A minibinder for a UPF0033 domain-containing protein

The starting design is a 93-residue minibinder that lays its first strand alongside a strand of the target, a UPF0033 domain-containing protein from Bacillota. Nothing here was measured: all structures and binding effects are computed predictions.

Target: MYVVMRKVDALGLECPIPVVKTKKALEEEDVVEVLVDNDTSVKNLEKMAKQKEYGFKVDKEENHYKITISKNNDTKTTVEEKHKNEKIMKSTIEDITFESPKGYIVVINTDSVGHGDEKLGKILLKSFIYSLTGQDVLPEYILLYNGGVKLTVEDSDSFQDLKDLEEAGVKIMSCGICLDYYDLKDKMSVGEVTNMFRIVELMRTANRVVRP

Starting design: QNPNADAARVRARHEGRRYVASFVRVRYRGRPALRVVLRTADGEVLKPVYRRADGNLHVHNDGDRILIVPAPPARSTREQFQDAIDGVLYLLQ

Structure prediction before any mutation:
């Protein structure tokens, strides 16, 4: 009489992949051994095992965790404890909407938005760019010209937010003539250089243009 | 251009609280990824997290950001989103 145990190597993998692999293995086997190297995976595997009322054991080894999960944890579990576990996990999907959102671009031609106090205008521009980093749909482009090119240098209050947007796939482009005018060509540290012809082309072909 | 970039918006309830998760295909550092923005019912954004789309699903669960990348092509686009949605909702538990 032999117990078959599936081994799952999830070293170097992060949530939710270790859980997904373990769930798939448990569809085929009654006992699964999982290797993970981070505390988050351990917590998530424990949550999954509790929700399913599976057995859960963690062994900490030198550089990783070895986790054993078994479907046959019905021995020695008290009825009261089992009923409590059944009521712990409540997560319900209320709605799923699939979309194909239309794109937009952002155009910034100043380092101070609006026609009021300049100091407030700089605060508002920083807030606008920070709010972009929190949007679910990011702009396809951020186009900078005139005073807007000043945002691309490392001491700009918005530099890190622009860097984060660039890493997230936003194309940041600054007018070369404007960079030259402000003597910033060698100081620009985020985005690429473009020209007014390309800026006009992008503005007229965009689905939506947003200018703060 | 991001034509036909598929996105999903999921409204879920966990322990009496409502969450909205938005999943949008992006290219993160030139690689395909899913941008995940998780919000509470009152609109607070839990910071988005990006990880490489290297054939593994990656979620950074320090409480601030979540990024899930689609599995390779054995699954349809809808199935890839569903797997990512299941993963994010599991993390909320």
């Amino acid at each position: 009489m032999y117990v078959v145990m599936r081994k799952v190597d999830a070293l170097g993998l992060e949530c939710p992949i270790p859980v997904v692999k373990t769930k798939k293995a448990l569809e085929e086997e009654d006992v699964v051994e999982v290797l993970v190297d981070n505390d988050t995976s351990v917590k998530n595997l424990e949550k999954m095992a509790k929700q399913k009322e599976y057995g859960f054991k963690v062994d900490k080894e030198e550089n990783h965790y070895k986790i054993t999960i078994s479907k046959n944890n019905d021995t020695k579990t008290t009825v009261e404890e089992k009923h409590k576990n059944e009521k712990i996990m409540k997560s319900t999907i209320e709605d799923i909407t699939f979309e194909s959102p239309k794109g937009y671009i952002v155009v910034i031609n100043t380092d101070s938005v609006g026609h009021g106090d300049e100091k407030l205008g700089k605060i508002l521009l920083k807030s606008f760019i920070y709010s972009l980093t929190g949007q679910d749909v990011l702009p396809e482009y951020i186009l900078l010209y005139n005073g807007g090119v000043k945002l691309t240098v490392e001491d700009s209050d918005s530099f890190q937010d622009l860097k984060d947007l660039e890493e997230a796939g936003v194309k940041i482009m600054s007018c070369g003539i404007c960079l030259d005018y402000y003597d910033l060509k060698d100081k620009m540290s985020v985005g690429e250089v473009t020209n007014m012809f390309r800026i006009v082309e992008l503005m007229r072909t965009a689905n939506r243009v947003v200018r703060p | 251009q991001n034509p036909n970039a598929d996105a999903a918006r999921v409204r879920a309830r966990h322990e009496g609280r409502r969450y909205v998760a938005s999943f949008v295909r992006v290219r993160y550092r030139g690689r395909p990824a899913l941008r995940v923005v998780l919000r509470t019912a009152d609109g607070e954004v839990l910071k988005p997290v990006y990880r490489r789309a290297d054939g593994n699903l990656h979620v950074h669960n320090d409480g601030d950001r979540i990024l899930i990348v689609p599995a390779p092509p054995a699954r349809s686009t809808r199935e890839q989103f569903q797997d990512a949605i299941d993963g994010v909702l599991y993390l909320l538990q």

Binder residues 7 to 13 form backbone hydrogen bonds along the target from Glu99 to Thr92. The binder's helix covers the target's Ile93, Ile96 and Phe98, while its second and third strands reach the target's Asp136 and Glu167. This design is the first incumbent, the best so far, on which edits are made and against which they are judged.

Assuming the binder acquires His14Asp/Gly87Ala, the complex is predicted to be about as stable as before. Position 14, on the first strand, only grazes the target's Lys90 and Ser91 with either side chain. In the helix, Ala87 brushes the target's Ile17 and Val20 as well as Pro16. The pose shifts, but these contacts stay marginal, and neither edit is kept.

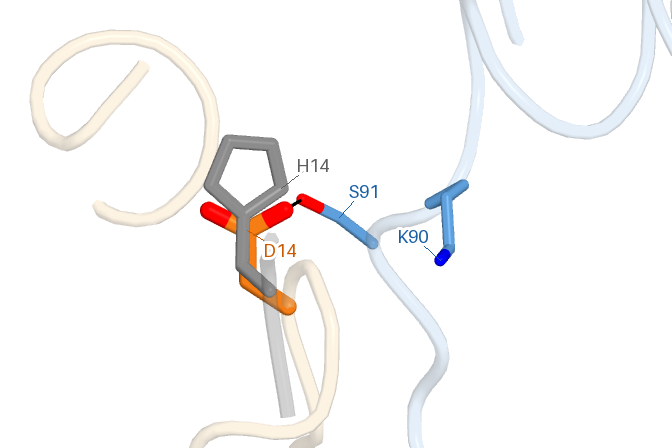
His14Asp beside the target's Lys90 and Ser91, with the old side chain gray, the new one orange and target residues blue. Each close-up shows one of several predicted models, with close polar atoms joined by dashes; only those that persist from model to model count as bonds in the text.

For the Arg13Thr variant, the predicted strength of binding grows. The backbone bond to the target's Thr92 remains, while a hydrogen bond to its Glu94 replaces a salt bridge and packing. Threonine favors strands and is less flexible than arginine, which may offset the lost charge pair. This design becomes the incumbent.

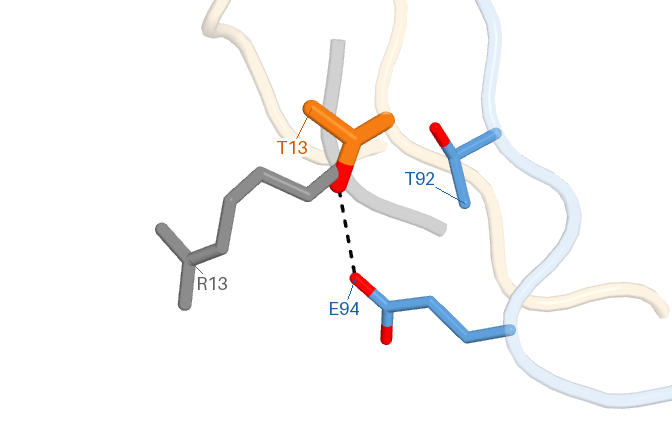
Arg13Thr with the target's Thr92 and Glu94.

In the predictions, Ala12Arg appears to compromise binding severely. Ala12 sits in the paired strand, just touching the target's Thr92, Ile93 and Glu94. The variant has no reliable placement, so its contacts cannot be read, but a long, charged side chain may not fit there. The edit is dropped.

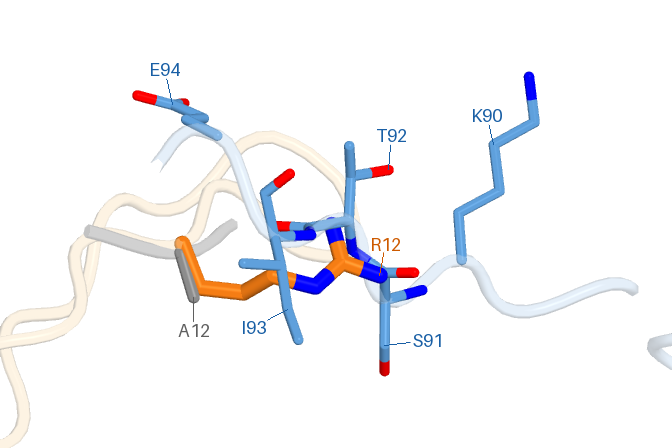
Ala12Arg, overlaid on the incumbent's pose, near target residues Lys90 to Glu94.

All told, the Ala7Gly variant is predicted to bind much more weakly. Ala7 pairs with the backbone of the target's Glu99 and rests against its Pro101. Glycine removes the methyl group and may loosen this end of the strand. No convincing complex emerges, and Ala7 stays.

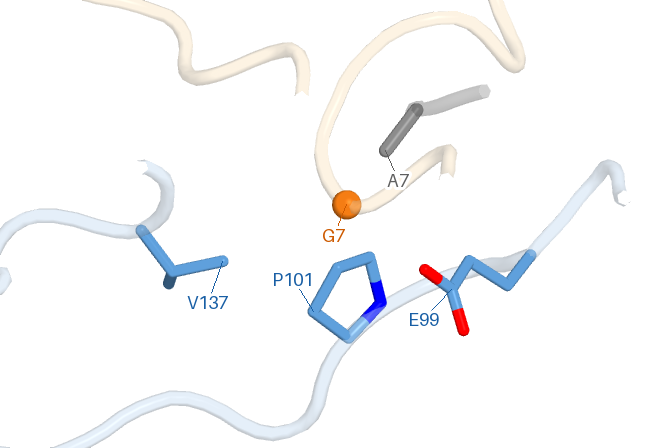
Ala7Gly, overlaid on the incumbent's pose, with the target's Glu99, Pro101 and Val137.

The Ala7Asp/Arg78Tyr variant probably binds far less strongly, and its computed pose is also uncertain. Aspartate suits strands poorly and would bring negative charge near the target's Glu99. Tyrosine replaces a helix arginine that lies against the target's Phe98. Either edit could be responsible, and both are discarded.

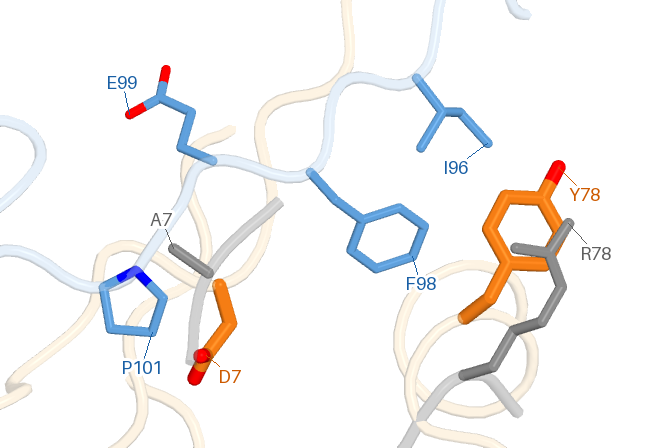
Ala7Asp/Arg78Tyr with the target's Ile96, Phe98, Glu99 and Pro101.

If the binder takes on His60Leu/Ile66Thr/Gln82Glu, its predicted engagement with the target is enhanced. Loop position 60 has no lasting contact before or after, Thr66 on the sixth strand just reaches the target's Thr133, and helix position 82 loses a faint touch on its Ile96. The visible gains come elsewhere as the pose shifts: the binder's His14 packs against the target's Met89, and its Arg35 and Arg65 bond to the backbone of target Asp136 and Tyr130, respectively. No single edit can be credited, and all three enter the incumbent.

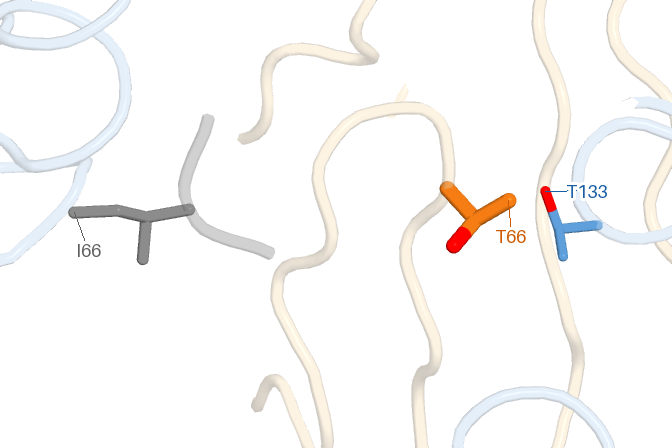
Ile66Thr near the target's Thr133, with the earlier binder overlaid on the new pose.

Assuming the binder acquires Thr13His/Arg52His/Tyr90Asp, the modelled complex is much less stable. His13 keeps its backbone pairing but merely leans on the target's Glu94, without threonine's hydrogen bond. Position 52 stays out of contact. Asp90 gives up the helix tyrosine's packing on the target's Ile88 and Lys90, and in the shifted pose the binder's Leu91 loses its backbone bond to target Met89. These losses plausibly add up, and the incumbent stands.

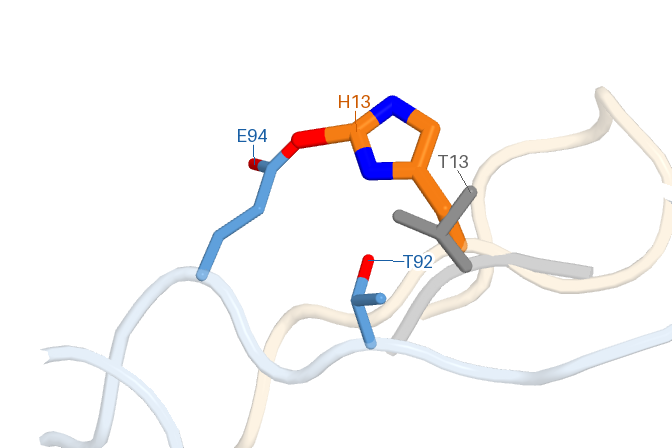
Thr13His with the target's Thr92 and Glu94, the earlier binder overlaid on the new pose.

For the Ala8Phe/Thr66Ile variant, predicted binding shrinks sharply, leaving no dependable pose. Ala8 already lies against the target's Phe98, so a second aromatic ring might crowd the site. The other edit restores the starting isoleucine, and their effects cannot be separated. Neither is kept.

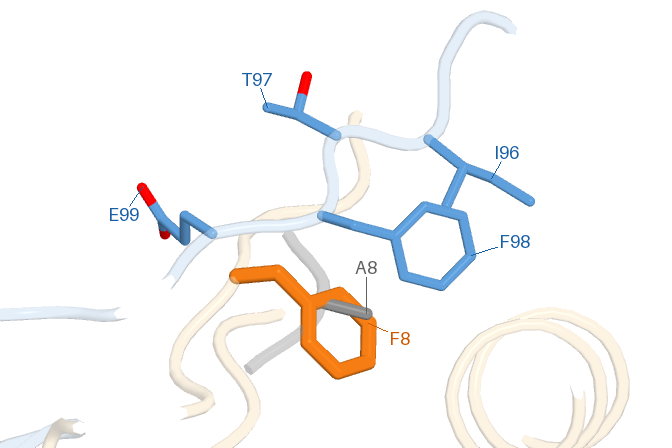
Ala8Phe, overlaid on the incumbent's pose, beside target residues Ile96 to Glu99.

By computation, Gln1Thr/Asp64Ser/Arg65Gln appears to weaken binding. Loop positions 1 and 64 make no persistent contact either way. Arg65 packs on the target's Tyr130 and hydrogen-bonds to it and Thr133, whereas the shorter, neutral glutamine holds neither. The pose shifts, and although the binder's His14 gains a bond to target Ser91, contacts with target Met89 and Lys90 are lost. The incumbent is unchanged.

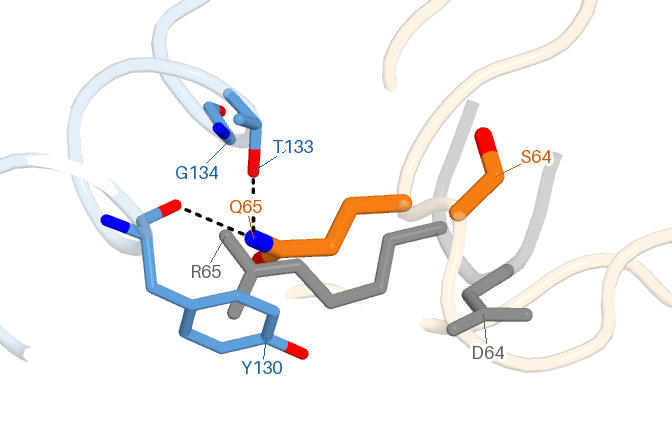
Arg65Gln and Asp64Ser near the target's Tyr130, Thr133 and Gly134, with the earlier binder overlaid on the new pose.

All told, the Thr13Arg variant is expected to bind much more weakly. The salt bridge to the target's Glu94 returns, but the pose moves. The binder's Val10 leaves target Ile93, His14 leaves Met89 and Arg65 loses its backbone bond to Tyr130, while binder Leu89 gains packing on Ser91. A restored charge pair seems insufficient here, and Thr13 stays.

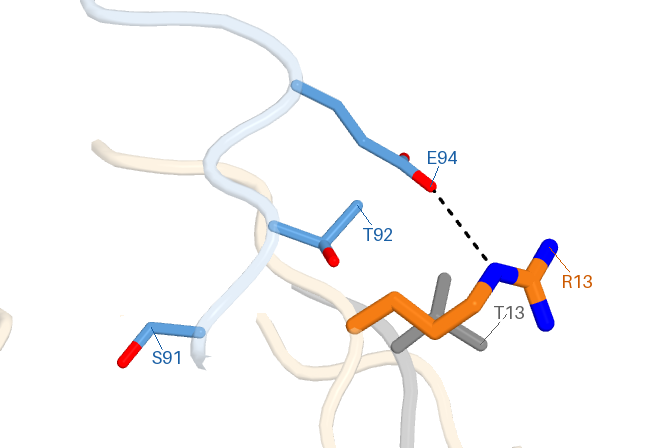
Thr13Arg with the target's Ser91, Thr92 and Glu94, the earlier binder overlaid on the new pose.

The Thr13Arg/Pro48Ala variant probably binds more strongly than the incumbent, by prediction. Arg13 again forms its salt bridge with the target's Glu94. In another shifted pose, the binder's His14 bonds to the backbone of target Met89 and packs on Ser91, and binder Tyr50 meets Ala168. Arg35 loses its bond to target Asp136, and Arg65 lets go of Tyr130. Only Pro48Ala separates this design from the previous one, so it makes the difference when Arg13 is present. Position 48 has no stable target contact; removing proline from the fourth strand may instead let the sheet settle differently. Both edits carry forward into the new incumbent.

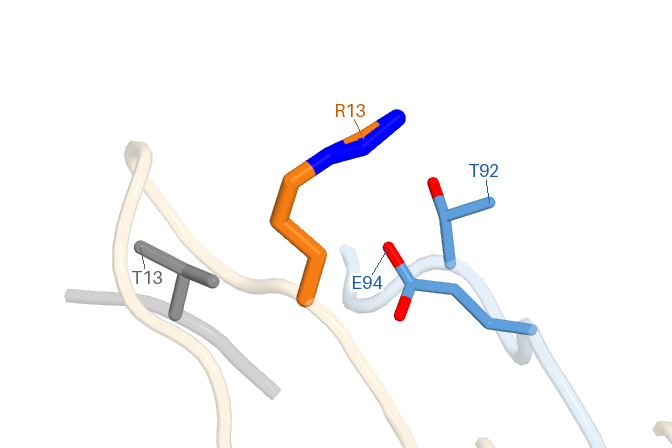
Thr13Arg with the target's Thr92 and Glu94, the earlier binder overlaid on the new pose.

If the binder takes on Ile68Phe/Pro70Phe, its engagement is predicted to be badly impaired. In the incumbent, the sixth strand pairs with the target's N-terminal strand: Ile68 bonds to and packs on Val3, and Pro70, in the following loop, covers Met1 and Tyr2. The phenylalanines land instead on the target's Pro16 and Ile17, and the binder's Asp64 loses its backbone bond to target Lys7. The added bulk seems to displace this pairing, and the edits are dropped.

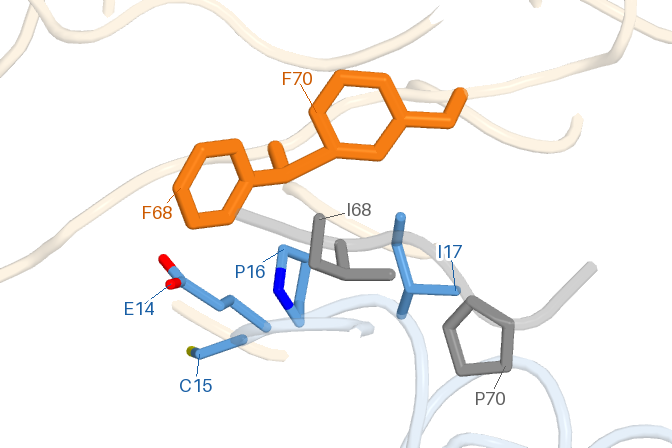
Ile68Phe/Pro70Phe near target residues Glu14 to Ile17, with the earlier binder overlaid on the new pose.

Assuming the binder acquires Ala5Val/Arg13Lys/Arg75Pro, the computed complex is far less stable. Val5 packs on the target's Phe98 as alanine does, and loop position 75 remains out of contact. Lys13, though positive, lies against the target's Glu94 without a salt bridge. The binder's Tyr50 leaves target Ala168, while its Arg18 and Arg35 gain contacts. The missing salt bridge may contribute, but three edits share the result, and none is kept.

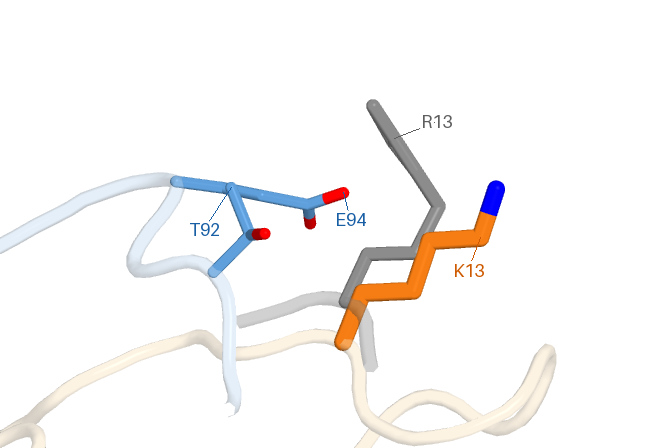
Arg13Lys with the target's Thr92 and Glu94.

For the Ala8Val/Ile85Thr variant, the expected strength of binding falls steeply. Val8 still packs on the target's Phe98, and helix position 85 only skims the target in either form. Contacts rearrange around the binder's His14, which loses its bond to target Met89, and binder Arg65 leaves target Arg6. This hardly explains so large a drop; valine may crowd the strand, or threonine may weaken the helix. The incumbent stays.

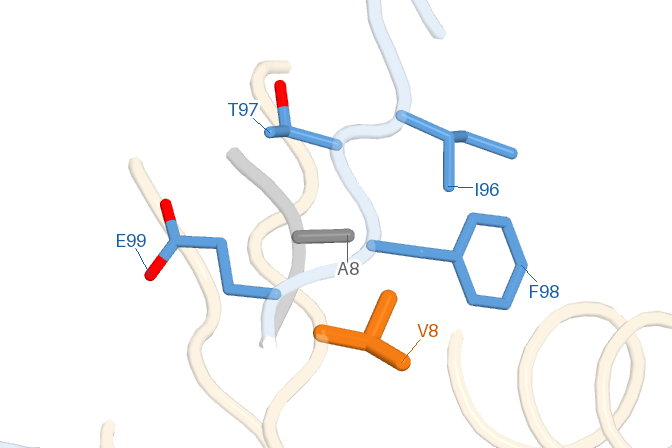
Ala8Val beside target residues Ile96 to Glu99.

In the model, Val24Met/Arg75Phe appears to compromise binding heavily. On the second strand, Met24 packs on the target's Pro101 and Val137, where valine only grazes Asp136 and Val137. Phe75 brushes the target's Phe98, and binder Tyr90 gains packing on target Met89. These added contacts do not explain the loss, and the edits are set aside.

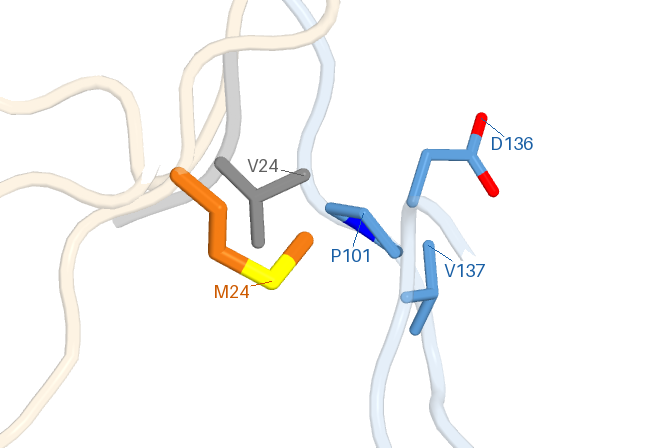
Val24Met with the target's Pro101, Asp136 and Val137.

All told, the Glu15Ile/Pro72Tyr/Asp83Gln variant is predicted to bind much more weakly, with no trustworthy pose. Glu15, in a loop, packs on the target's Met89, while Pro72 has no regular contact. Asp83, in the helix, forms a salt bridge with the target's Lys90 that neutral glutamine cannot make. That is one possible cause among three, and the incumbent is retained.

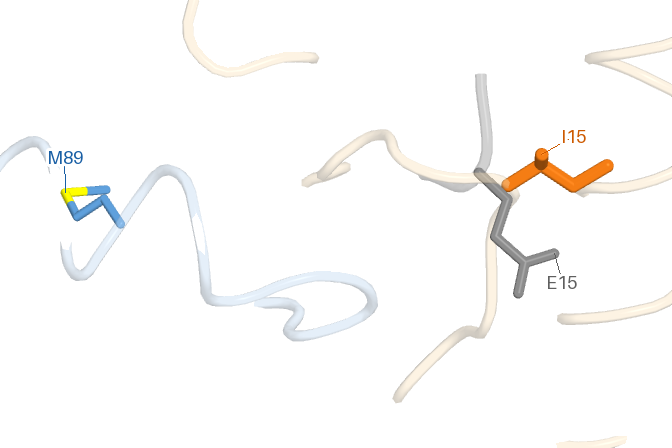
Glu15Ile beside the target's Met89.

The best design is therefore the incumbent reached with Thr13Arg/Pro48Ala. It differs from the start by Pro48Ala/His60Leu/Ile66Thr/Gln82Glu and is predicted to bind far better, with a confidently modelled interface.

Final design: QNPNADAARVRARHEGRRYVASFVRVRYRGRPALRVVLRTADGEVLKAVYRRADGNLHVLNDGDRTLIVPAPPARSTREQFEDAIDGVLYLLQ

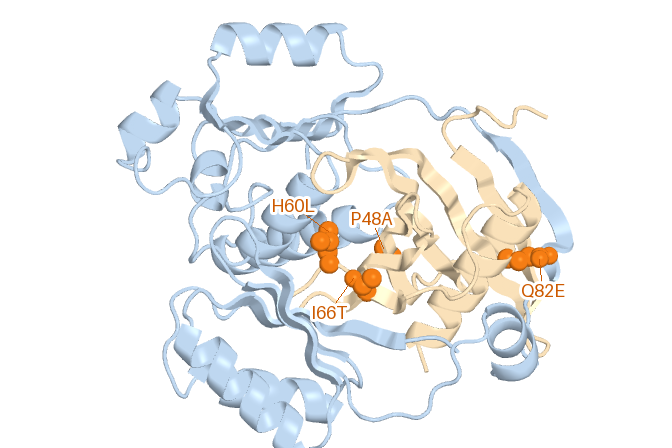
The final complex, with the target pale blue, the binder pale orange and side chains that differ from the start as orange spheres.

The predictions favor a binder that pairs with two target strands, using positions 7 to 13 along Thr92 to Glu99 and positions 64 to 68 along Val3 to Lys7. Alanine is preferred at binder positions 7 and 12, and perhaps 8, where larger residues were tried only alongside other edits. The binder's Val10 and Phe81 supply hydrophobic cover for the target's Ile93, Ile96 and Phe98. Binder arginines 9, 11, 13, 18, 29 and 39 meet the target's acidic Glu94, Asp95, Glu99, Asp136 and Glu167, while binder Asp83 answers Lys90. Position 13 depends on context, favoring threonine with Pro48 but working well as arginine with Ala48. The predictions argue against glycine at 7, arginine at 12, paired aromatics at 68 and 70, and assuming that added contact alone improves binding.